# Side-chain swaps in a minibinder against a halobacterial thioesterase domain

The target is a thioesterase domain-containing protein from Halobacteria.

Target sequence: MSLQSMFNDIPFVKRLGMEITAVEDGAAVGELPLQDSHSSNPESMIAHGGVTYSLVDTVGGAAVVSQSGTVSPTVDMRIDYLAPATADLRAEAEVVRNGGSVAVVDVEVYDADDHHIASARGTYKTDGERGESPWTKGVDESAVKQLTDD

Starting minibinder sequence: SKKATVERLYIVMVMIKMALPDSPEAKELIKLYNKVLRTKDLDKLYDFYKRHIDLIEKLEREYKVKKALRDALQ

Co-folded model of the target and the binder:
């Protein structure tokens, strides 16, 4: 079991067809092949901004958890949508600040032709009491911790 | 394994791209990497890593120093 596979087993990740392809030490990469159901336009492929957001949020979260060792829910995400998302997407994330309470991550999104699709900065809650919140319910926090100690 | 090595390459290249974008050596490496990345070919990515391993490791060390300074100033 890897942190990568744990994120890829998330039901919403599977539903959208995205995949975390690498995660280590505050960095992560994910891909999202575009499907017709992702489009915001019935006449052509332009991925809905929420699809791009979901990739950003997931890949950023994976990068954060790889350092925090605990379930780290999203607090805030600012996304600049720079170009239309018309081809398969790749997100690249790096944690730029990892405090005791909050981590900050930068995420960049490119398409298969290396067009710069979106740029984001997110904050994730990394603090506190484990196993005592709605986000940790049903999650084996010891298993998450073990996956990040490698 | 070859897959694990390529996953390591993905990670190191993200670190280089985000932290060292102005390094002339990094710029050239990133340009070549992006061409190979488009192929989505595991063998080509593995060969790219092996061919450039000394430079990649040098840049990874530079990244780690920059990250340590960034963390100390927070």
């Amino acid at each position: 079991m890897s942190l990568q596979s744990m994120f890829n087993d998330i039901p919403f990740v599977k539903r959208l067809g995205m995949e975390i392809t690498a995660v280590e030490d505050g960095a992560a990469v994910g891909e999202l092949p575009l499907q017709d159901s992702h489009s915001s336009n019935p006449e052509s492929m332009i991925a809905h901004g929420g699809v791009t957001y979901s990739l950003v949020d997931t890949v950023g979260g994976a990068a954060v958890v790889s350092q925090s060792g605990t379930v780290s829910p999203t607090v805030d995400m600012r996304i600049d949508y720079l170009a239309p998302a018309t081809a398969d997407l790749r997100a690249e994330a790096e944690v730029v600040r990892n405090g005791g309470s909050v981590a900050v991550v930068d995420v960049e999104v490119y398409d298969a032709d290396d067009h710069h699709i979106a740029s984001a900065r997110g904050t994730y809650k990394t603090d506190g009491e484990r196993g005592e919140s709605p986000w940790t319910k049903g999650v084996d926090e010891s298993a998450v911790k073990q996956l990040t100690d490698d | 394994s070859k897959k694990a090595t390529v996953e390591r390459l993905y990670i190191v290249m993200v670190m280089i791209k985000m932290a060292l974008p102005d390094s002339p050596e990094a710029k050239e490496l990133i340009k070549l990497y992006n061409k190979v990345l488009r192929t989505k070919d595991l063998d080509k990515l593995y060969d790219f890593y092996k061919r450039h391993i000394d430079l990649i490791e040098k840049l990874e060390r530079e990244y780690k120093v920059k990250k340590a300074l960034r963390d100390a100033l927070q």

All structures and effects on binding described here are computed predictions, not laboratory measurements.

## Helix 1 and the target's strands

The first step, I11V in binder helix 1, ranks lower than the starting design. Isoleucine rests against target A22, V23, E24 and A27, while valine, one carbon smaller, no longer reaches A27 and probably fills the site less well. The starting design remains the template, the best design so far, on which each swap is made and against which it is judged.

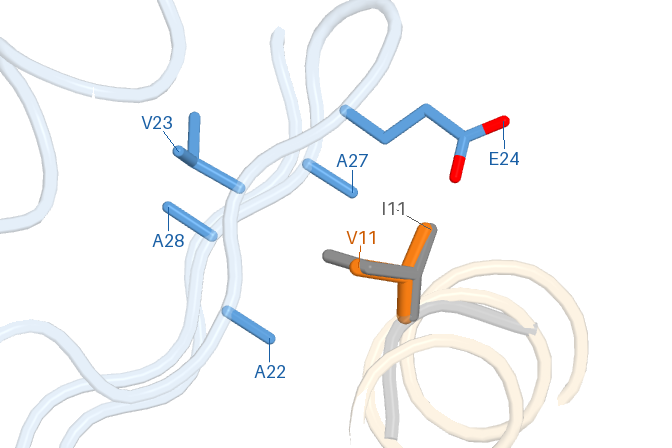
I11V beside target A22, V23, E24 and A27, with the old side chain in gray, the new one in orange and target residues in blue. Here and below, any dashes link polar atoms that lie close in one sampled model; the description keeps to bonds found in a majority of the models.

Farther along the helix, M18R is predicted to be advantageous. Methionine lies across target E92, A93, E94, D106, V107 and E108, a markedly acidic surface. Arginine still leans on E94 and D106 and forms salt bridges with both and with E108, so charge complementarity is the likely benefit. Elsewhere, binder Y10 gains contact with target T21, and binder Y63 loses its packing against target E94. M18R enters the template.

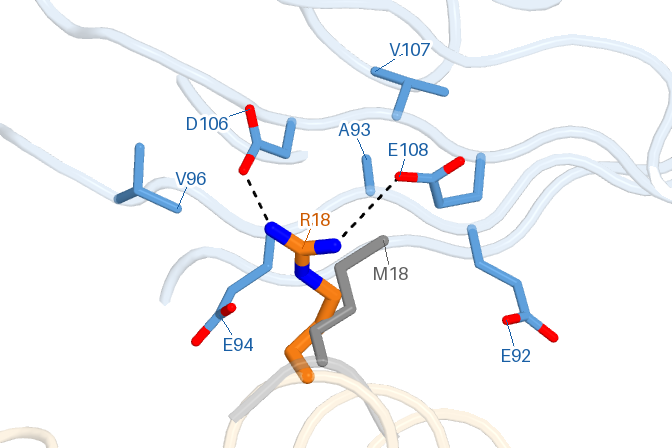
M18R among target E92, E94, D106 and E108.

The neighboring swap K17Q is a predicted loss. The binder's lysine pairs with target E92, though it also lies near the positive target R90. Neutral glutamine only grazes E92. The salt bridge appears to be worth more than any relief from repulsion, and K17 stays.

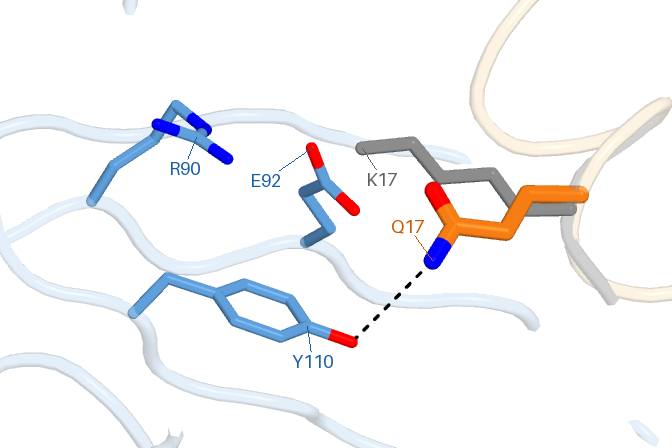
K17Q with target R90, E92 and Y110.

## Side chains of helices 1 and 2

In binder helix 2, R38A is predicted to be tolerated, ranking about level with the template. The salt bridge to target D114 disappears, and alanine finds no lasting contact in its place. This particular ion pair therefore seems to contribute little. With no gain from the swap, the template keeps R38.

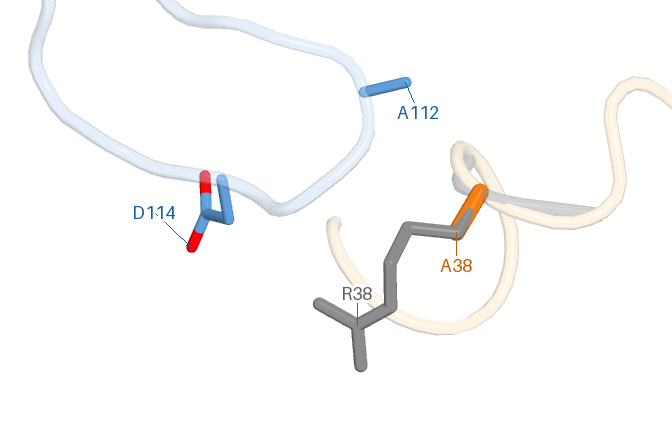
R38A near target A112 and D114.

Back on helix 1, I11R ranks far lower and is discarded. The variant cannot be placed reliably on the target, so its contacts are unknown. Although target E24 is nearby, a long, charged side chain plausibly fits poorly where isoleucine nestles against target A22, V23 and A27.

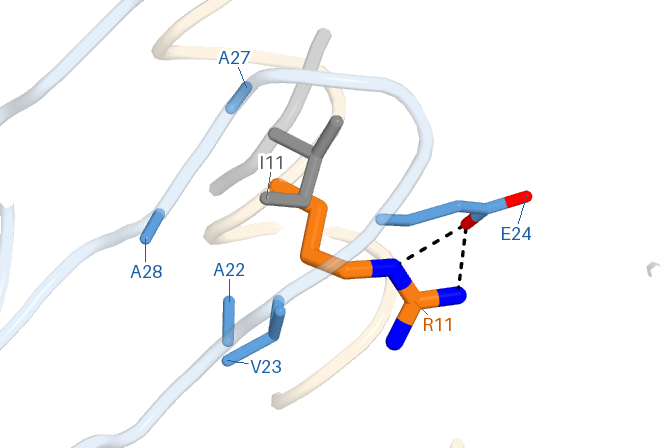
The site of I11R, with target A22, V23, E24, A27 and A28.

The next step, Y10N, underperforms in silico. The binder's tyrosine covers target T21 and A22, whereas the small, polar asparagine merely brushes target V29. New packing of binder I11 against target A28 and binder Y63 against target E94 does not appear to make up for the missing ring. Y10 is retained.

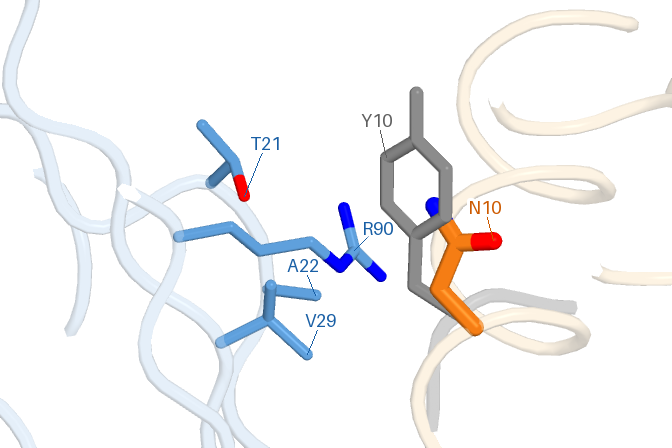
Y10N with target T21, A22 and V29.

## Helix 3 and the acidic patch

K67Y, in binder helix 3, is expected to hurt badly. In the template, this lysine makes only glancing contact with target Q67, to which the tyrosine forms a hydrogen bond. Binder Y63 also gains packing against target E94, while binder Y10 loses target T21. These small changes do not explain so large a drop, though removing a positive charge near an acidic surface may contribute. The lysine stays.

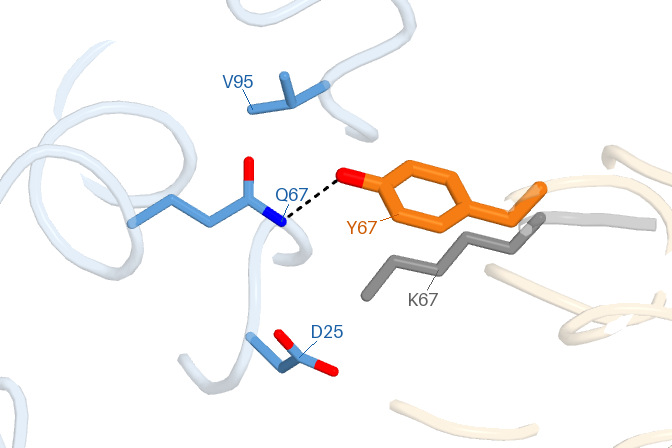
Binder swap K67Y with target D25, Q67 and V95.

R18K leaves the ranking essentially unchanged. Lysine still lies against target E94 and D106 but keeps only the salt bridge to D106, and binder Y63 picks up packing against E94. A long, positive side chain seems to matter more here than arginine's full set of ion pairs. The template continues with R18.

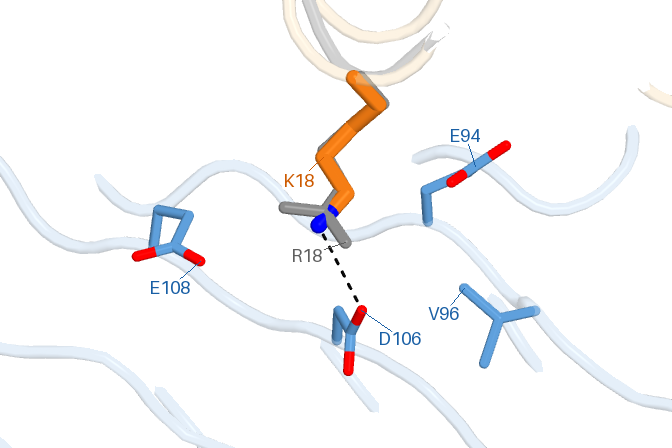
R18K facing target E94, D106 and E108.

## Nonpolar contacts of helices 1 and 2

A large predicted loss follows from L37W in helix 2. Leucine sits against target R90, while tryptophan lies against target E92 and Y110 and hydrogen-bonds to E92, with the whole binder displaced. Binder K3 now pairs with target E31, and binder E7 meets target T21 and V29. However, binder Y10 leaves target T21 and A22, and binder I11 loses target V23. The bulky ring probably makes its own contacts at the expense of the seating of helix 1, and the swap is dropped.

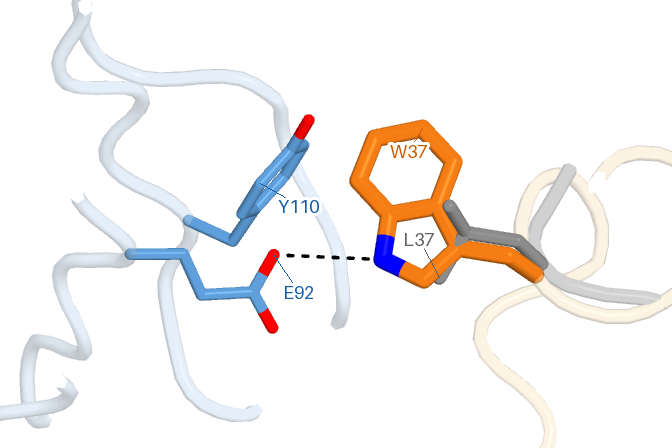
L37W with target E92 and Y110, the old binder laid onto the new pose.

I11L ranks lower than the template. Leucine retains contact with target A22, V23, E24 and A27 and adds A28, and binder Y63 gains packing against target E94, so the contacts alone do not explain the result. Since valine, arginine and leucine all fall short, the site may favor isoleucine's particular combination of size and branching close to the backbone. I11 remains.

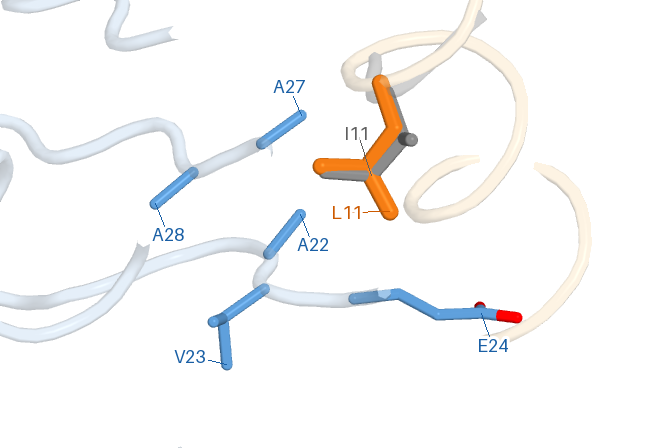
I11L against target A22, V23, E24, A27 and A28.

## Around target E24 and D114

M15R, in helix 1, outperforms the template in silico. Methionine only skims target E24, D25 and A27. Arginine forms a salt bridge with E24 and hydrogen bonds to the backbone of E24 and D25. Turning a loose contact into a polar anchor apparently outweighs the loss of a salt bridge between binder R70 and target E94. M15R joins M18R in the template.

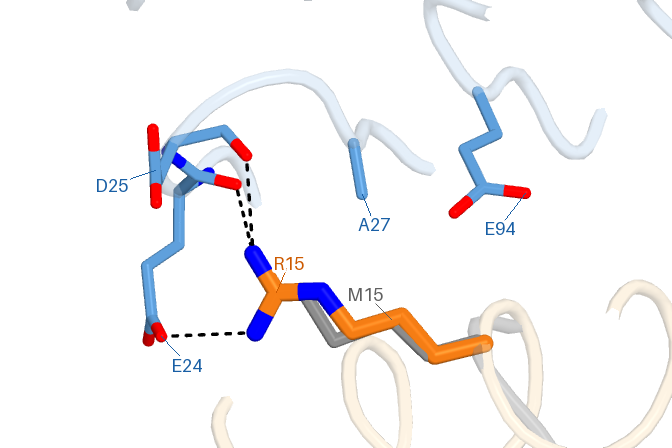
M15R with target E24, D25, A27 and E94.

On helix 2, L37R is expected to help. Arginine preserves leucine's packing against target R90 and extends to a salt bridge with target D114, while binder I11 gains contact with target A28. The new ion pair seems to repay the cost of bringing a positive charge close to R90. This swap is also carried forward.

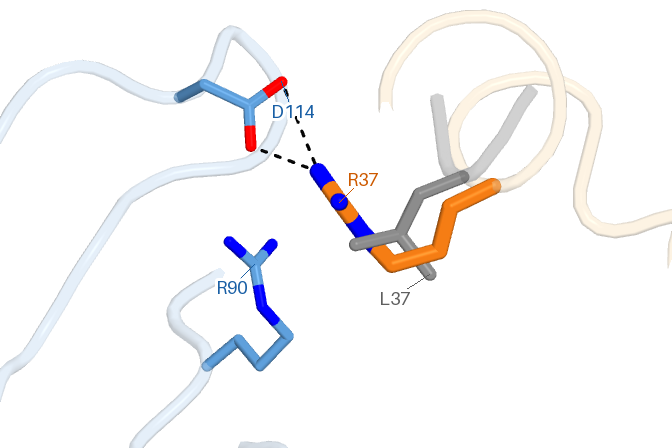
L37R beside target R90 and D114.

R8I, early in helix 1, is predicted to be damaging. The arginine forms a salt bridge with target E24, whereas isoleucine has no stable partner on the target. Binder R70 also loses contact with target V96. Pairing R8 with E24 appears useful even when binder R15 engages the same glutamate, and the template keeps R8.

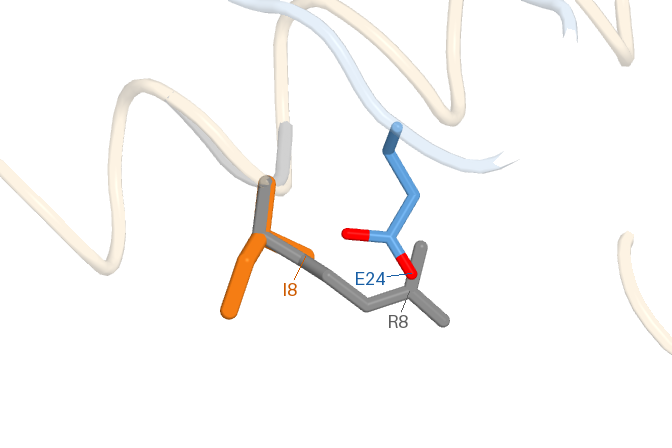
R8I near target E24.

## Around target D106 and R90

R18I underperforms the template in silico and is set aside. At this stage the arginine both packs against and forms salt bridges with target E94 and D106. Isoleucine retains only the packing against E94, and binder Q74 loses its hydrogen bond to the backbone of target V96. As with methionine, a nonpolar side chain probably leaves these carboxylates poorly compensated.

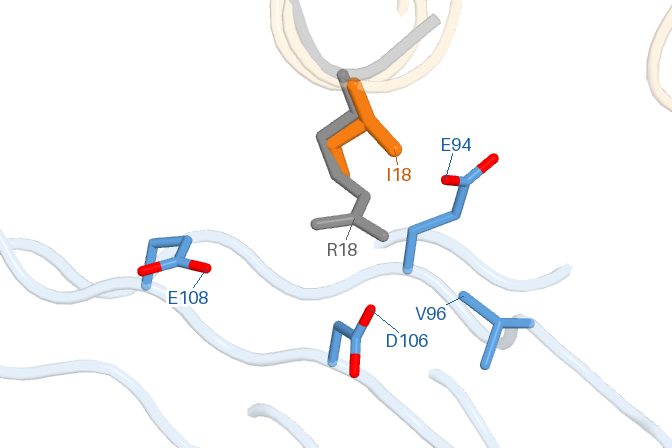
R18I with target E94, V96, D106 and E108.

With R37K, the design ranks far lower. Lysine still lies against target R90 but makes no salt bridge to target D114. Being shorter than arginine, it may suffer the repulsion without reaching the compensating acid. An exchange tolerated at binder position 18 thus does not transfer to position 37, which remains arginine.

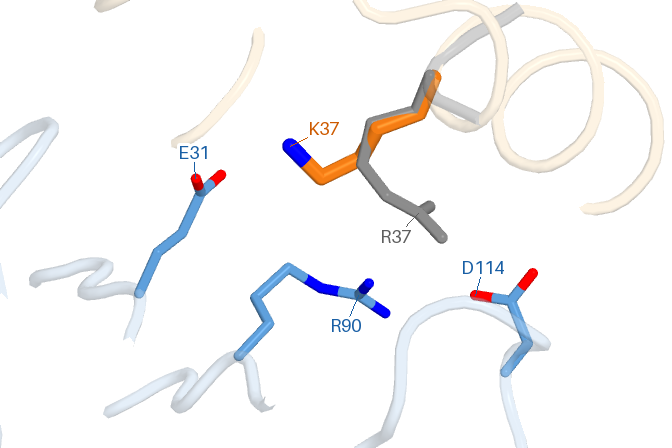
R37K with target E31, R90 and D114.

The charge reversal R18E is predicted to be severely damaging and is not adopted. No dependable binding arrangement emerges, so there are no new contacts to inspect. Glutamate would put a negative charge where arginine pairs with target E94 and D106, making repulsion the likely cause.

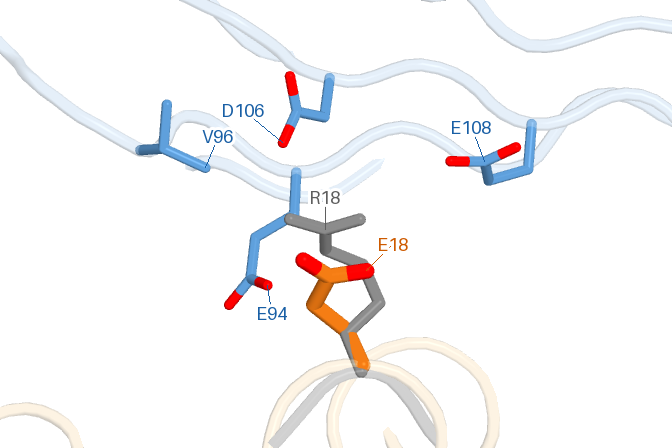
R18E laid onto the earlier design's pose, with target E94, D106 and E108.

## The complete interface

The best design overall carries M15R+M18R+L37R. It ranks far higher than the starting design, and its interface is predicted with confidence.

Final sequence: SKKATVERLYIVMVRIKRALPDSPEAKELIKLYNKVRRTKDLDKLYDFYKRHIDLIEKLEREYKVKKALRDALQ

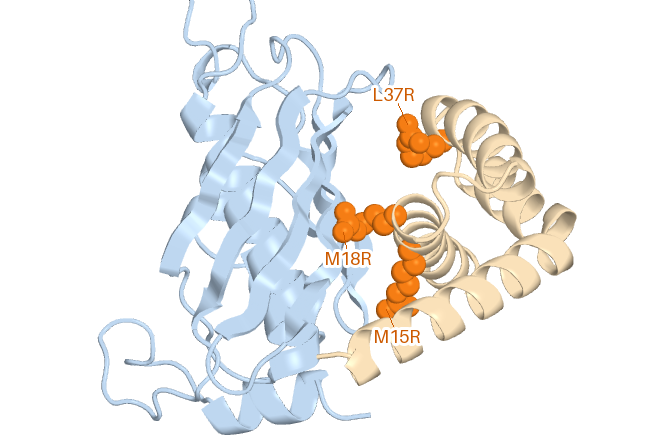
The final complex, with the target in pale blue, the binder in pale orange and the side chains of M15R+M18R+L37R as orange spheres.

The predictions favor a binder whose first helix combines close packing with well-placed positive charges. Binder position 11 does best with isoleucine, set against target A22, V23, E24, A27 and A28, and position 10 prefers tyrosine to asparagine beside target A22. Binder V14 rests against target E92, but its contribution is untested.

Among the charged positions, binder R8 and R15 pair with target E24, and R15 also holds the adjacent target backbone. Binder K17 pairs with target E92, and position 18 calls for arginine or lysine facing target E94 and D106. On helix 2, position 37 favors arginine specifically, which reaches target D114, whereas position 38 tolerates alanine. On helix 3, lysine is strongly preferred to tyrosine at position 67, for reasons the contacts leave unclear.

The predictions disfavor reshaping or charging binder position 11, removing the positive charge at 8 or 17, placing a nonpolar or especially an acidic residue at 18, and using tryptophan or lysine at 37. Each predicted gain comes from replacing a nonpolar side chain with an arginine that reaches a target carboxylate while the packing around binder I11 stays intact.